Target, a putative cupin region from Bifidobacterium: MDAIRMTSAHTALMEQFPIEKDAIERHSIIENPLVQNELVVLDAGQEIAEHASDQLVIVTLINGSIEFTVQDTVQYMHGGDVIYMVPGELHKVKAMEQSYMSLTKINAKAVDCLEDEEAEKEAKALEKEEADAGKCDGCGCGK

Starting nanobody, numbered sequentially along the chain: EVQLVESGGGLVQAGGSLRLSCVASGITVSTDSLAWYRQPPGNERDWVATITNLGTNYADSVKGRFTVSRDNAKNTLYLQMNSLEPEDTATYYCWDADTFIWGQGTLVTVSS

In silico complex, binder last:
């Protein structure tokens, strides 16, 4: 397996990911349990249907023009504009011209590590007396 | 310091109603984006409802039965739960999006 250049390389996103006719393409830049970032590339007229995320979503419009609707409130975004949605907010997108969007999604549940790992391990430790205490000392559940 | 304290949980029979409260300090409930989540026993925490300055929204499983609201004078977020079912049994948490702070939760048990 070849070593892929993953460091310091500046990526000219619009050159590397050209817009495909009548298409929406999504390119993952980073993905882990805490954060996801993807580039969404839309040809003019493409739409993302109304939906909600279970994560906090930050949208940065890199280039282009989009009609971004959140809970029936319409926002017209141009390059350099930013909007965010909290979990559960309904939103939809229509590309008014060829557009590049950066989406960052943050998992609200990943920062509440006490509920996921330590509580369960403490219950099991009490029951078994010598717990297989996880490596999670405090809030280390981001593995 | 931001704190969110849930209360109002308890044991209720199926078909019953319960109102949960989330009293906030260090934030202003009228201006923040706030949500309710629930964690059924042995499961992950699930989104239930959101209230923002753009309105409210609900998970499909609770739509029409649950209502989120806020009382600015008491700096309190509410969840009115009607027509409760056994699958609504969970620990309920409030969450503030502006600070990423969780409450400690209140347990709701719905018996058949």
């Amino acid at each position: 397996m070849d070593a892929i250049r993953m460091t310091s390389a500046h990526t000219a996103l619009m050159e590397q990911f050209p817009i495909e006719k009548d298409a929406i393409e999504r390119h993952s830049i980073i993905e882990n349990p805490l954060v996801q970032n993807e580039l969404v590339v839309l040809d003019a007229g493409q739409e993302i249907a109304e939906h909600a995320s279970d994560q906090l979503v930050i949208v940065t419009l890199i280039n282009g023009s989009i009609e971004f609707t959140v809970q029936d409130t319409v926002q017209y975004m141009h390059g350099g504009d930013v909007i965010y949605m909290v979990p559960g907010e309904l939103h939809k997108v229509k590309a008014m011209e060829q557009s590049y969007m950066s989406l960052t999604k943050i998992n609200a549940k990943a920062v509440d590590c006490l509920e996921d790992e330590e509580a369960e391990k403490e219950a099991k430790a009490l029951e078994k007396e010598e717990a297989d205490a996880g490596k999670c000392d405090g809030c280390g559940c981001g593995k | 310091e931001v704190q969110l304290v849930e209360s109002g949980g308890g044991l209720v029979q199926a078909g019953g109603s319960l109102r949960l409260s989330c009293v906030a300090s260090g934030i202003t409930v009228s201006t923040d984006s706030l949500a309710w989540y629930r964690q059924p026993p042995g499961n992950e925490r699930d989104w239930v409802a959101t209230i923002t300055n753009l309105g409210t929204n609900y998970a499909d499983s609770v739509k029409g039965r649950f209502t989120v609201s806020r009382d600015n004078a008491k700096n309190t977020l509410y969840l009115q739960m009607n027509s409760l079912e056994p699958e609504d049994t969970a620990t309920y948490y409030c969450w503030d999006a502006d600070t990423f702070i969780w409450g400690q939760g209140t347990l709701v048990t719905v018996s058949s």

All structures and effects on binding described here come from computation, not from measurement.

## Mutant 1: position 100

Changing the binder's phenylalanine 100 to histidine, in CDR3, is predicted to impair binding severely. Phe100 rests against the target's Ile106, Ala108 and Val111, and the mutant cannot be placed reliably. A smaller, more polar ring probably serves this nonpolar patch less well in the starting design, which is kept.

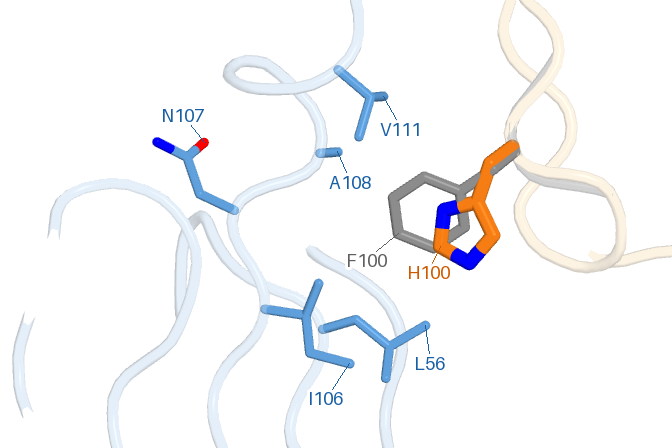
Phenylalanine 100 to histidine, overlaid on the earlier pose near the target's Ile106, Ala108 and Val111, with the old side chain gray, the new one orange and target residues blue. Throughout, dashed lines are the polar contacts of just the one model drawn; the text follows the consensus of the predictions, so the two can differ.

## Mutant 2: position 52

The edit of threonine 52 to alanine, in CDR2, brings a large predicted loss of binding. Thr52 lies against the target's Glu89 and hydrogen bonds to it. Alanine has no hydroxyl to offer, which may be why no dependable pose emerges. The edit is dropped.

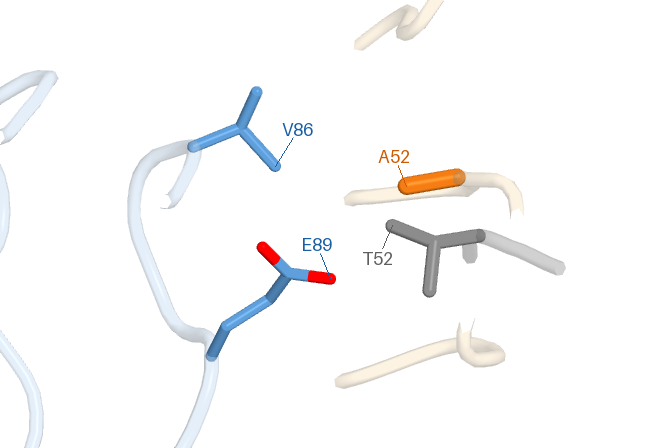
Threonine 52 to alanine, beside the target's Val86 and Glu89.

## Mutant 3: position 52

Threonine 52 to leucine is predicted to impair binding greatly and is discarded. The mutant's position on the target is uncertain. With both a smaller and a larger nonpolar residue faring badly, the hydrogen bond to the target's Glu89 looks like the feature that matters.

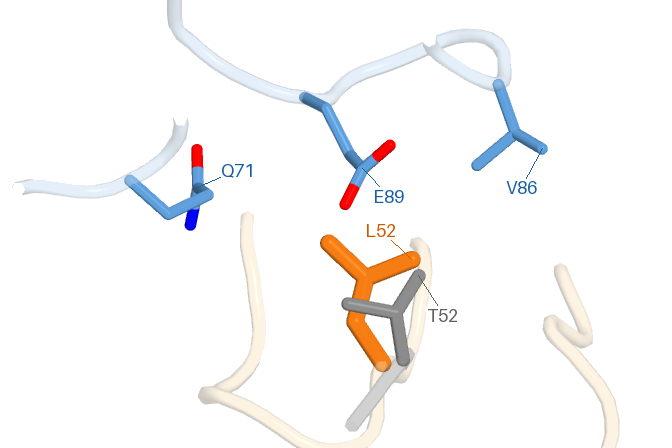
Threonine 52 to leucine, laid onto the earlier pose near the target's Gln71, Val86 and Glu89.

## Mutant 4: positions 54 and 100

Together, leucine 54 to glycine in CDR2 and phenylalanine 100 to serine are predicted to weaken binding sharply. Leu54 leans on the target's Val70 and Gln71, while Phe100 covers the patch around Ala108. Both edits strip away nonpolar surface, and either could explain the lack of a settled pose. Neither is kept.

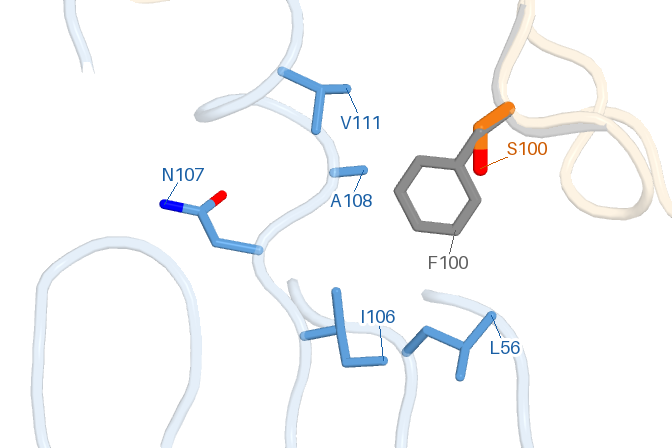
Phenylalanine 100 to serine, overlaid on the earlier pose by the target's Ile106, Ala108 and Val111.

## Mutant 5: position 100

With phenylalanine 100 to tyrosine, predicted binding falls steeply, so the starting design stays. Tyrosine adds only a hydroxyl, yet no trustworthy pose results. That group may be hard to accommodate against the target's Ile106, Ala108 and Val111.

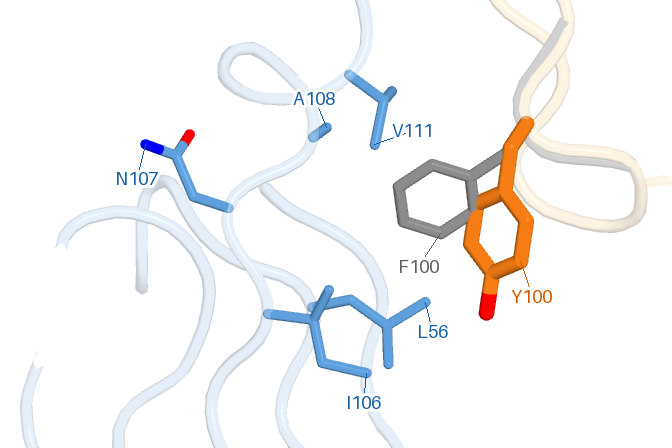
Phenylalanine 100 to tyrosine, set on the earlier pose beside the target's Ile106, Ala108 and Val111.

## Mutant 6: positions 54 and 100

Leucine 54 to methionine plus phenylalanine 100 to methionine is predicted to impair binding, and both edits are dropped. The loss is milder than with glycine and serine, perhaps because methionine preserves nonpolar bulk for the target's Val70 and Ile106. The pose is still too uncertain to confirm those contacts.

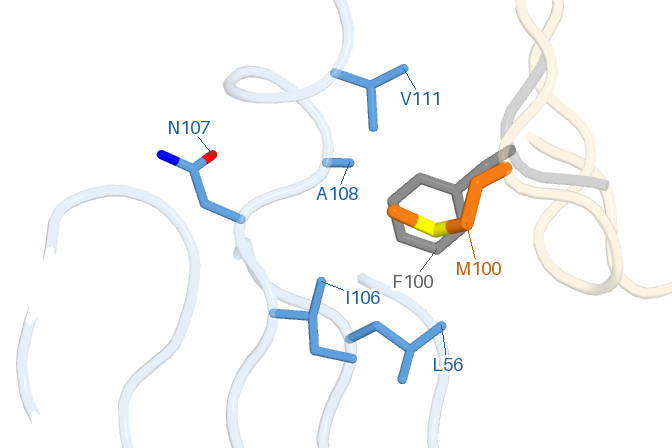
Phenylalanine 100 to methionine, near the target's Ile106, Ala108 and Val111.

## Mutant 7: positions 56 and 57

Two CDR2 edits, threonine 56 to leucine and asparagine 57 to leucine, are predicted to impair binding heavily. Thr56 only grazes the target's Gln71, but Asn57 sits against Gly88 and hydrogen bonds to its backbone. Leucine's side chain cannot make that bond, a plausible though unisolated reason for the unresolved pose. The pair is set aside.

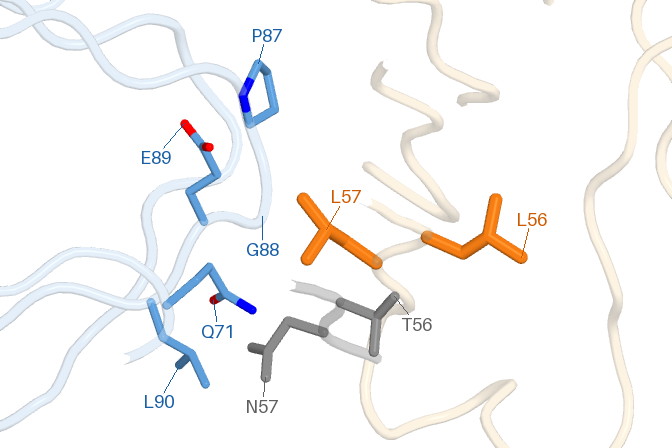
Threonine 56 to leucine and asparagine 57 to leucine, with the target's Gln71, Gly88 and Leu90.

## Mutant 8: positions 50 and 100

Combining threonine 50 to isoleucine in CDR2 with phenylalanine 100 to tyrosine causes a large drop in predicted binding, and neither is retained. Isoleucine lacks the hydroxyl with which Thr50 can bond to the backbone of the target's Pro87. No clear pose is found, but the tyrosine edit does that alone, so isoleucine's share is unknown.

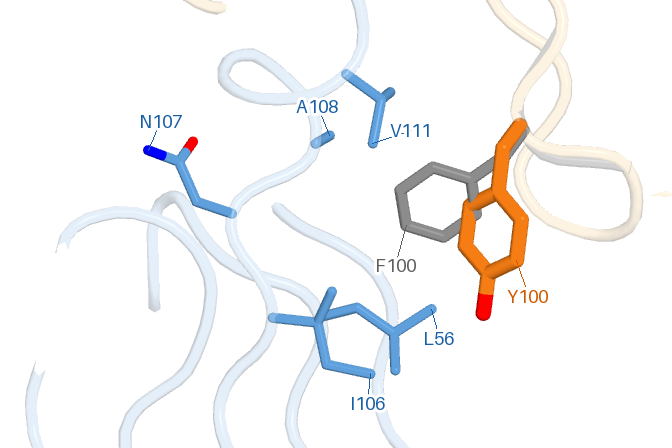
Phenylalanine 100 to tyrosine, superposed on the earlier pose near the target's Ile106, Ala108 and Val111.

## Mutant 9: positions 33 and 100

Serine 33 to aspartate in CDR1, with phenylalanine 100 to histidine, is predicted to impair binding greatly. Ser33 touches the target's Val86, an unpromising neighbor for a charge. The mutant has no reliable placement, although the histidine edit could account for that by itself. The starting design remains the best design so far.

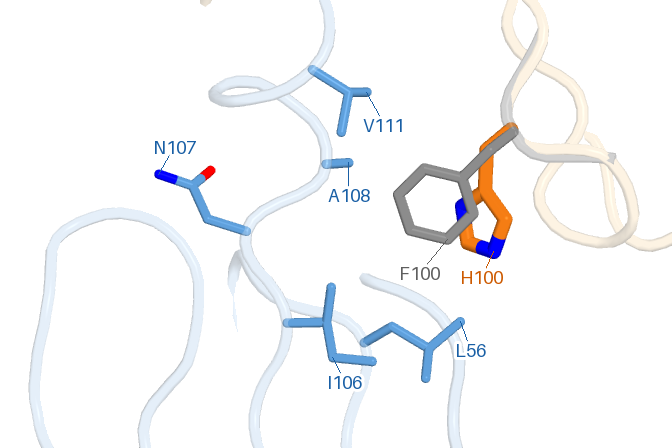
Phenylalanine 100 to histidine, laid onto the earlier pose by the target's Ile106, Ala108 and Val111.

## Mutant 10: position 54

Predicted binding declines when the edit is leucine 54 to phenylalanine, so leucine stays. A rigid ring may fit against the target's Val70 and Gln71 less comfortably than leucine does, but the pose is too doubtful to tell.

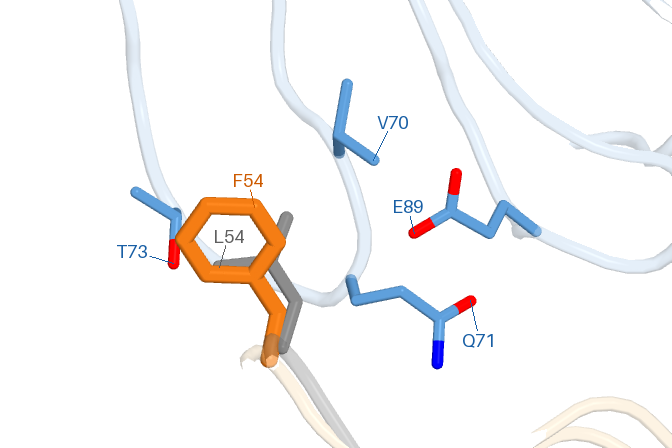
Leucine 54 to phenylalanine, overlaid on the earlier pose near the target's Val70, Gln71 and Thr73.

## Mutant 11: positions 33 and 56

Serine 33 to proline and threonine 56 to histidine are together predicted to improve binding. Pro33 keeps the contact with the target's Val86, and its compact nonpolar ring plausibly suits valine. His56 makes a backbone hydrogen bond to the target's Gln71, which threonine only brushed. The framework's Trp47 loses its contact with the target's Pro87. The gain cannot be assigned to either edit, and both carry forward in the best design so far.

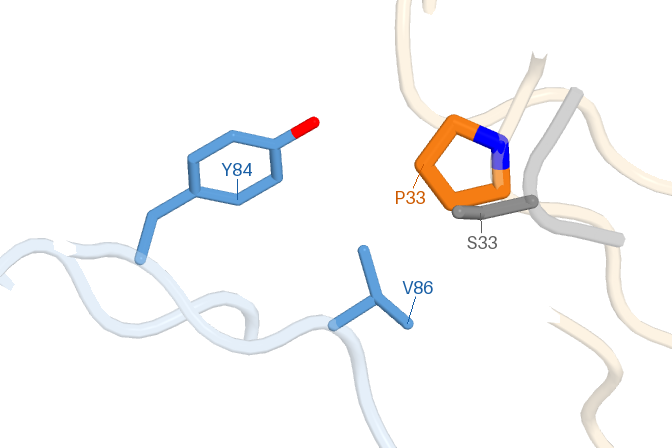
Serine 33 to proline, next to the target's Tyr84 and Val86.

## Mutant 12: position 54

Changing leucine 54 to arginine is predicted to improve binding. In the best design so far, Leu54 lies against the target's Val70, Gln71 and Thr73. Arginine keeps these contacts and adds a hydrogen bond to the backbone of Tyr84 and a salt bridge with Glu89. Its long stem appears to stand in for leucine while its charged tip reaches new partners. The binder's Trp47 also gains a hydrogen bond to the backbone of the target's Pro87. Arg54 is carried forward.

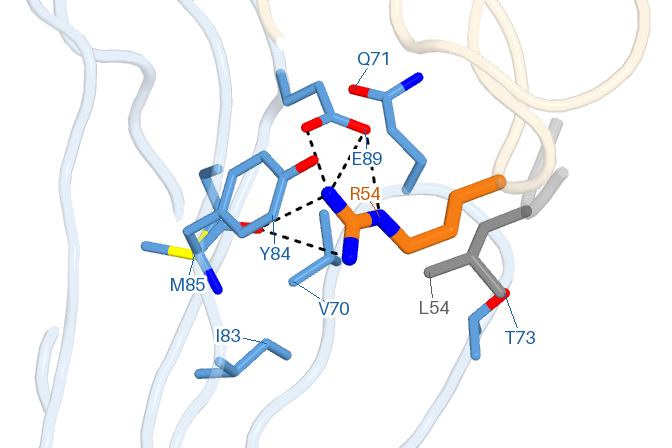
Leucine 54 to arginine, among the target's Val70, Gln71, Thr73, Tyr84 and Glu89.

## Mutant 13: positions 54 and 56

Arginine 54 to tyrosine, paired with histidine 56 to threonine, is predicted to impair binding severely. Tyr54 still meets the target's Val70, Gln71 and Thr73, but the bond to Tyr84 and the salt bridge with Glu89 disappear. Thr56 retains the backbone bond to Gln71, so the loss more likely comes from position 54. The binder shifts, and its Trp47 rests on the target's Pro87 again. Arg54 and His56 stay.

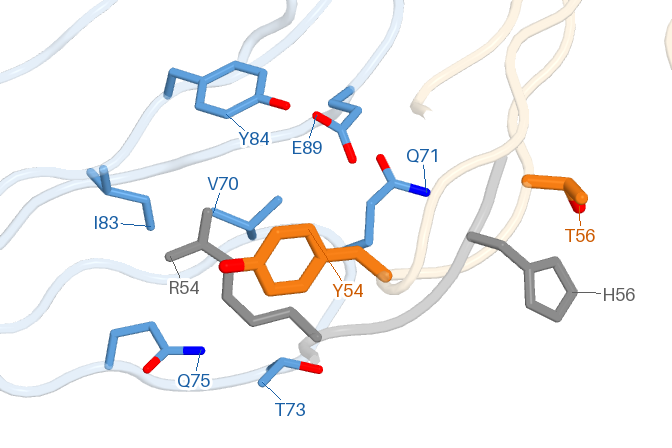
Arginine 54 to tyrosine and histidine 56 to threonine, with the target's Val70, Gln71, Tyr84 and Glu89.

## Mutant 14: position 50

The single edit of threonine 50 to alanine makes predicted binding much weaker. The hydrogen bond to the backbone of the target's Pro87 is lost, and alanine only skims Val86 and Pro87. The binder shifts: its Trp47, Phe100 and Trp102 gain contacts with the target's Pro87, Leu56 and Ala108, respectively, while its Glu44 leaves the target's Lys143. The hydroxyl seems to anchor the pose in a way that extra packing cannot replace. Thr50 is kept.

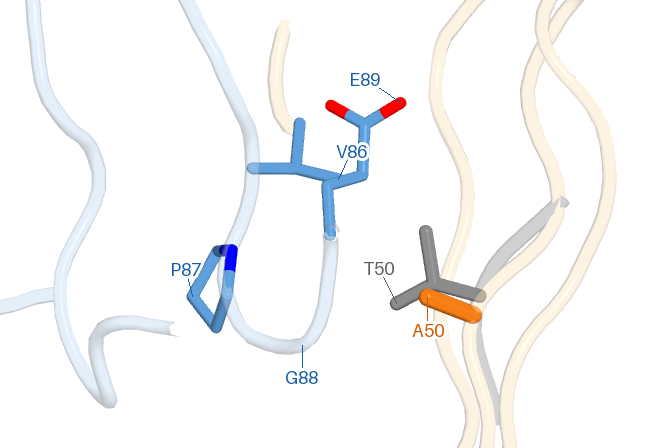
Threonine 50 to alanine, beside the target's Val86, Pro87 and Gly88.

## Mutant 15: positions 54 and 57

Arginine 54 to aspartate with asparagine 57 to alanine is predicted to impair binding greatly, and both are discarded. Aspartate puts a negative charge where arginine paired with the target's Glu89, and alanine removes the amide that can bond to the backbone of Gly88. Either might explain why the mutant cannot be positioned with confidence.

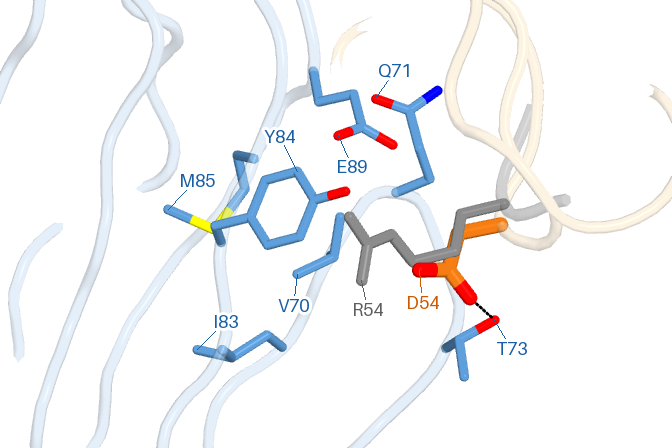
Arginine 54 to aspartate, near the target's Val70, Tyr84 and Glu89.

## Mutant 16: positions 98 and 100

In CDR3, aspartate 98 to tyrosine and phenylalanine 100 to histidine are jointly predicted to improve binding. His100 trades phenylalanine's nonpolar contacts for a hydrogen bond to the target's Asp112. Tyr98, like the aspartate before it, is only marginally in contact with the target's Tyr84. Elsewhere, the binder's Pro33 and Trp95 lose contact with the target's Tyr84 and Ala108, respectively, and Trp47 loses its bond to Pro87.

The contacts do not fully explain the gain. Histidine fared badly in the starting design, so its value apparently depends on Tyr98, the earlier retained edits, or both. Removing a negative charge near an acidic target may also help. This mutant becomes the best design so far.

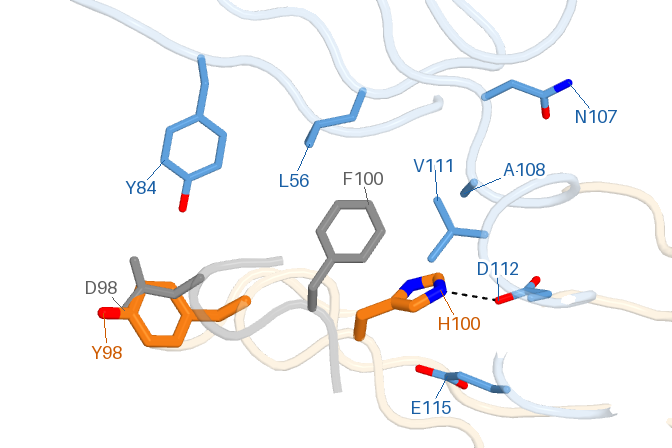
Aspartate 98 to tyrosine and phenylalanine 100 to histidine, with the target's Tyr84, Ala108, Val111 and Asp112.

## Mutant 17: positions 33 and 57

Proline 33 to tyrosine together with asparagine 57 to tyrosine is predicted to impair binding sharply. Pro33 sits against the target's Val86, while Asn57 bonds to the backbone of Gly88 and touches Leu90. Large rings may crowd this loop, though the mutant yields no firm pose in which to check. Neither edit is kept.

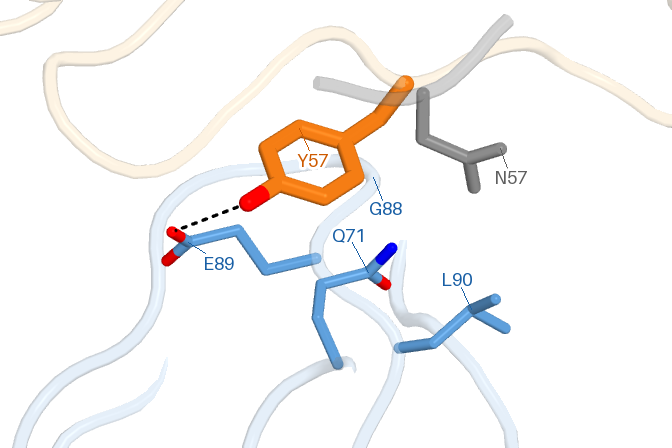
Asparagine 57 to tyrosine, by the target's Gly88, Glu89 and Leu90.

## Mutant 18: positions 54 and 97

Arginine 54 to lysine and alanine 97 to methionine, in CDR3, bring a large predicted loss of binding. Lys54 touches the target's Val70 and Gln71 but gives up arginine's contact with Thr73, the backbone bonds with Asp72 and Tyr84, and the salt bridge with Glu89. Met97 extends alanine's contact with the target's Val86 to Leu56 and Tyr84. The binder's Trp95 regains the target's Ala108 and Tyr98 bonds to Tyr84, but His100 loses its bond to Asp112. Positive charge alone seems insufficient at position 54, although methionine may share the blame. Both edits are dropped.

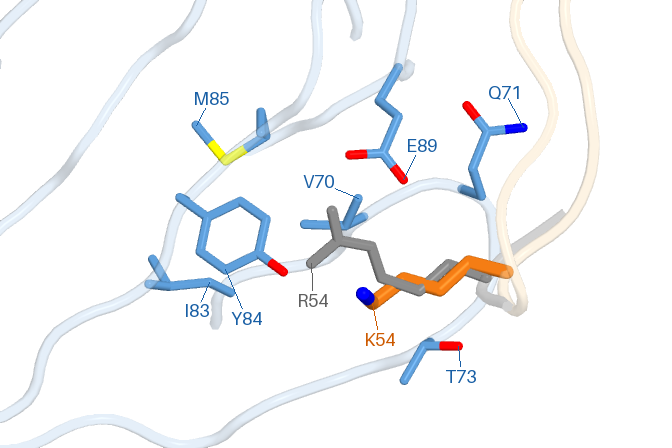
Arginine 54 to lysine, near the target's Val70, Gln71, Tyr84 and Glu89.

## The resulting design

Mutant 16 is the best overall, carrying Pro33, Arg54, His56, Tyr98 and His100. It is predicted to bind far better than the starting nanobody, with moderate confidence in the modelled interface.

Final sequence: EVQLVESGGGLVQAGGSLRLSCVASGITVSTDPLAWYRQPPGNERDWVATITNRGHNYADSVKGRFTVSRDNAKNTLYLQMNSLEPEDTATYYCWDAYTHIWGQGTLVTVSS

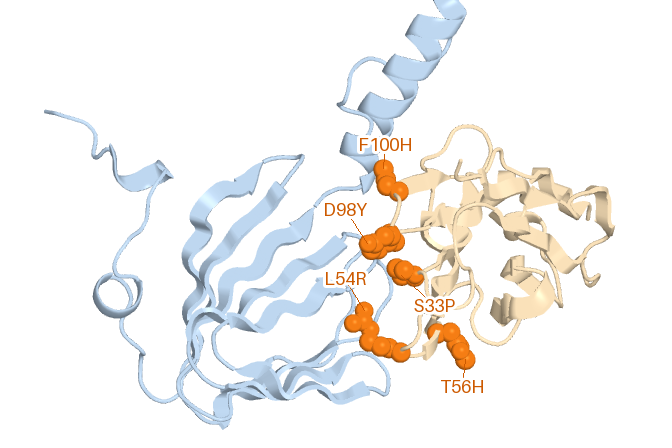
The whole final complex, with the target pale blue, the binder pale orange and side chains that differ from the start as orange spheres.

## What this target wants from a binder

The predictions favor a CDR2 that hydrogen bonds to the target's loop from Val86 to Leu90. Small hydroxyl-bearing threonines suit binder positions 50 and 52, bonding to the Pro87 backbone and to Glu89. Asparagine at 57 bonds to the Gly88 backbone, though it was only ever replaced alongside another edit. Arginine is preferred at 54, where it combines packing on the target's Val70 and Thr73 with a bond to the Tyr84 backbone and a salt bridge to Glu89.

Compact nonpolar residues, Pro33 and Ala97, cover the target's Val86, while the binder's Trp47 and Trp95 lie against Gly88 and Pro87. His56, favored in combination with Pro33, makes a backbone bond to the target's Gln71. At the target's helix, the framework's Glu44 pairs with Lys109. Position 100 depends on context: phenylalanine suits the nonpolar patch in the starting design, whereas histidine bonds to Asp112 in the later design with Tyr98.

The predictions disfavor nonpolar replacements at 50 and 52, aromatic rings at 54, and tyrosine at 100 in the starting design. More tentatively, since these came in pairs, they argue against glycine, aspartate or lysine at 54, replacing Asn57, and bulk or charge at 33. Extra packing is not predicted to make up for losing the polar contacts around the target's Pro87 and Glu89.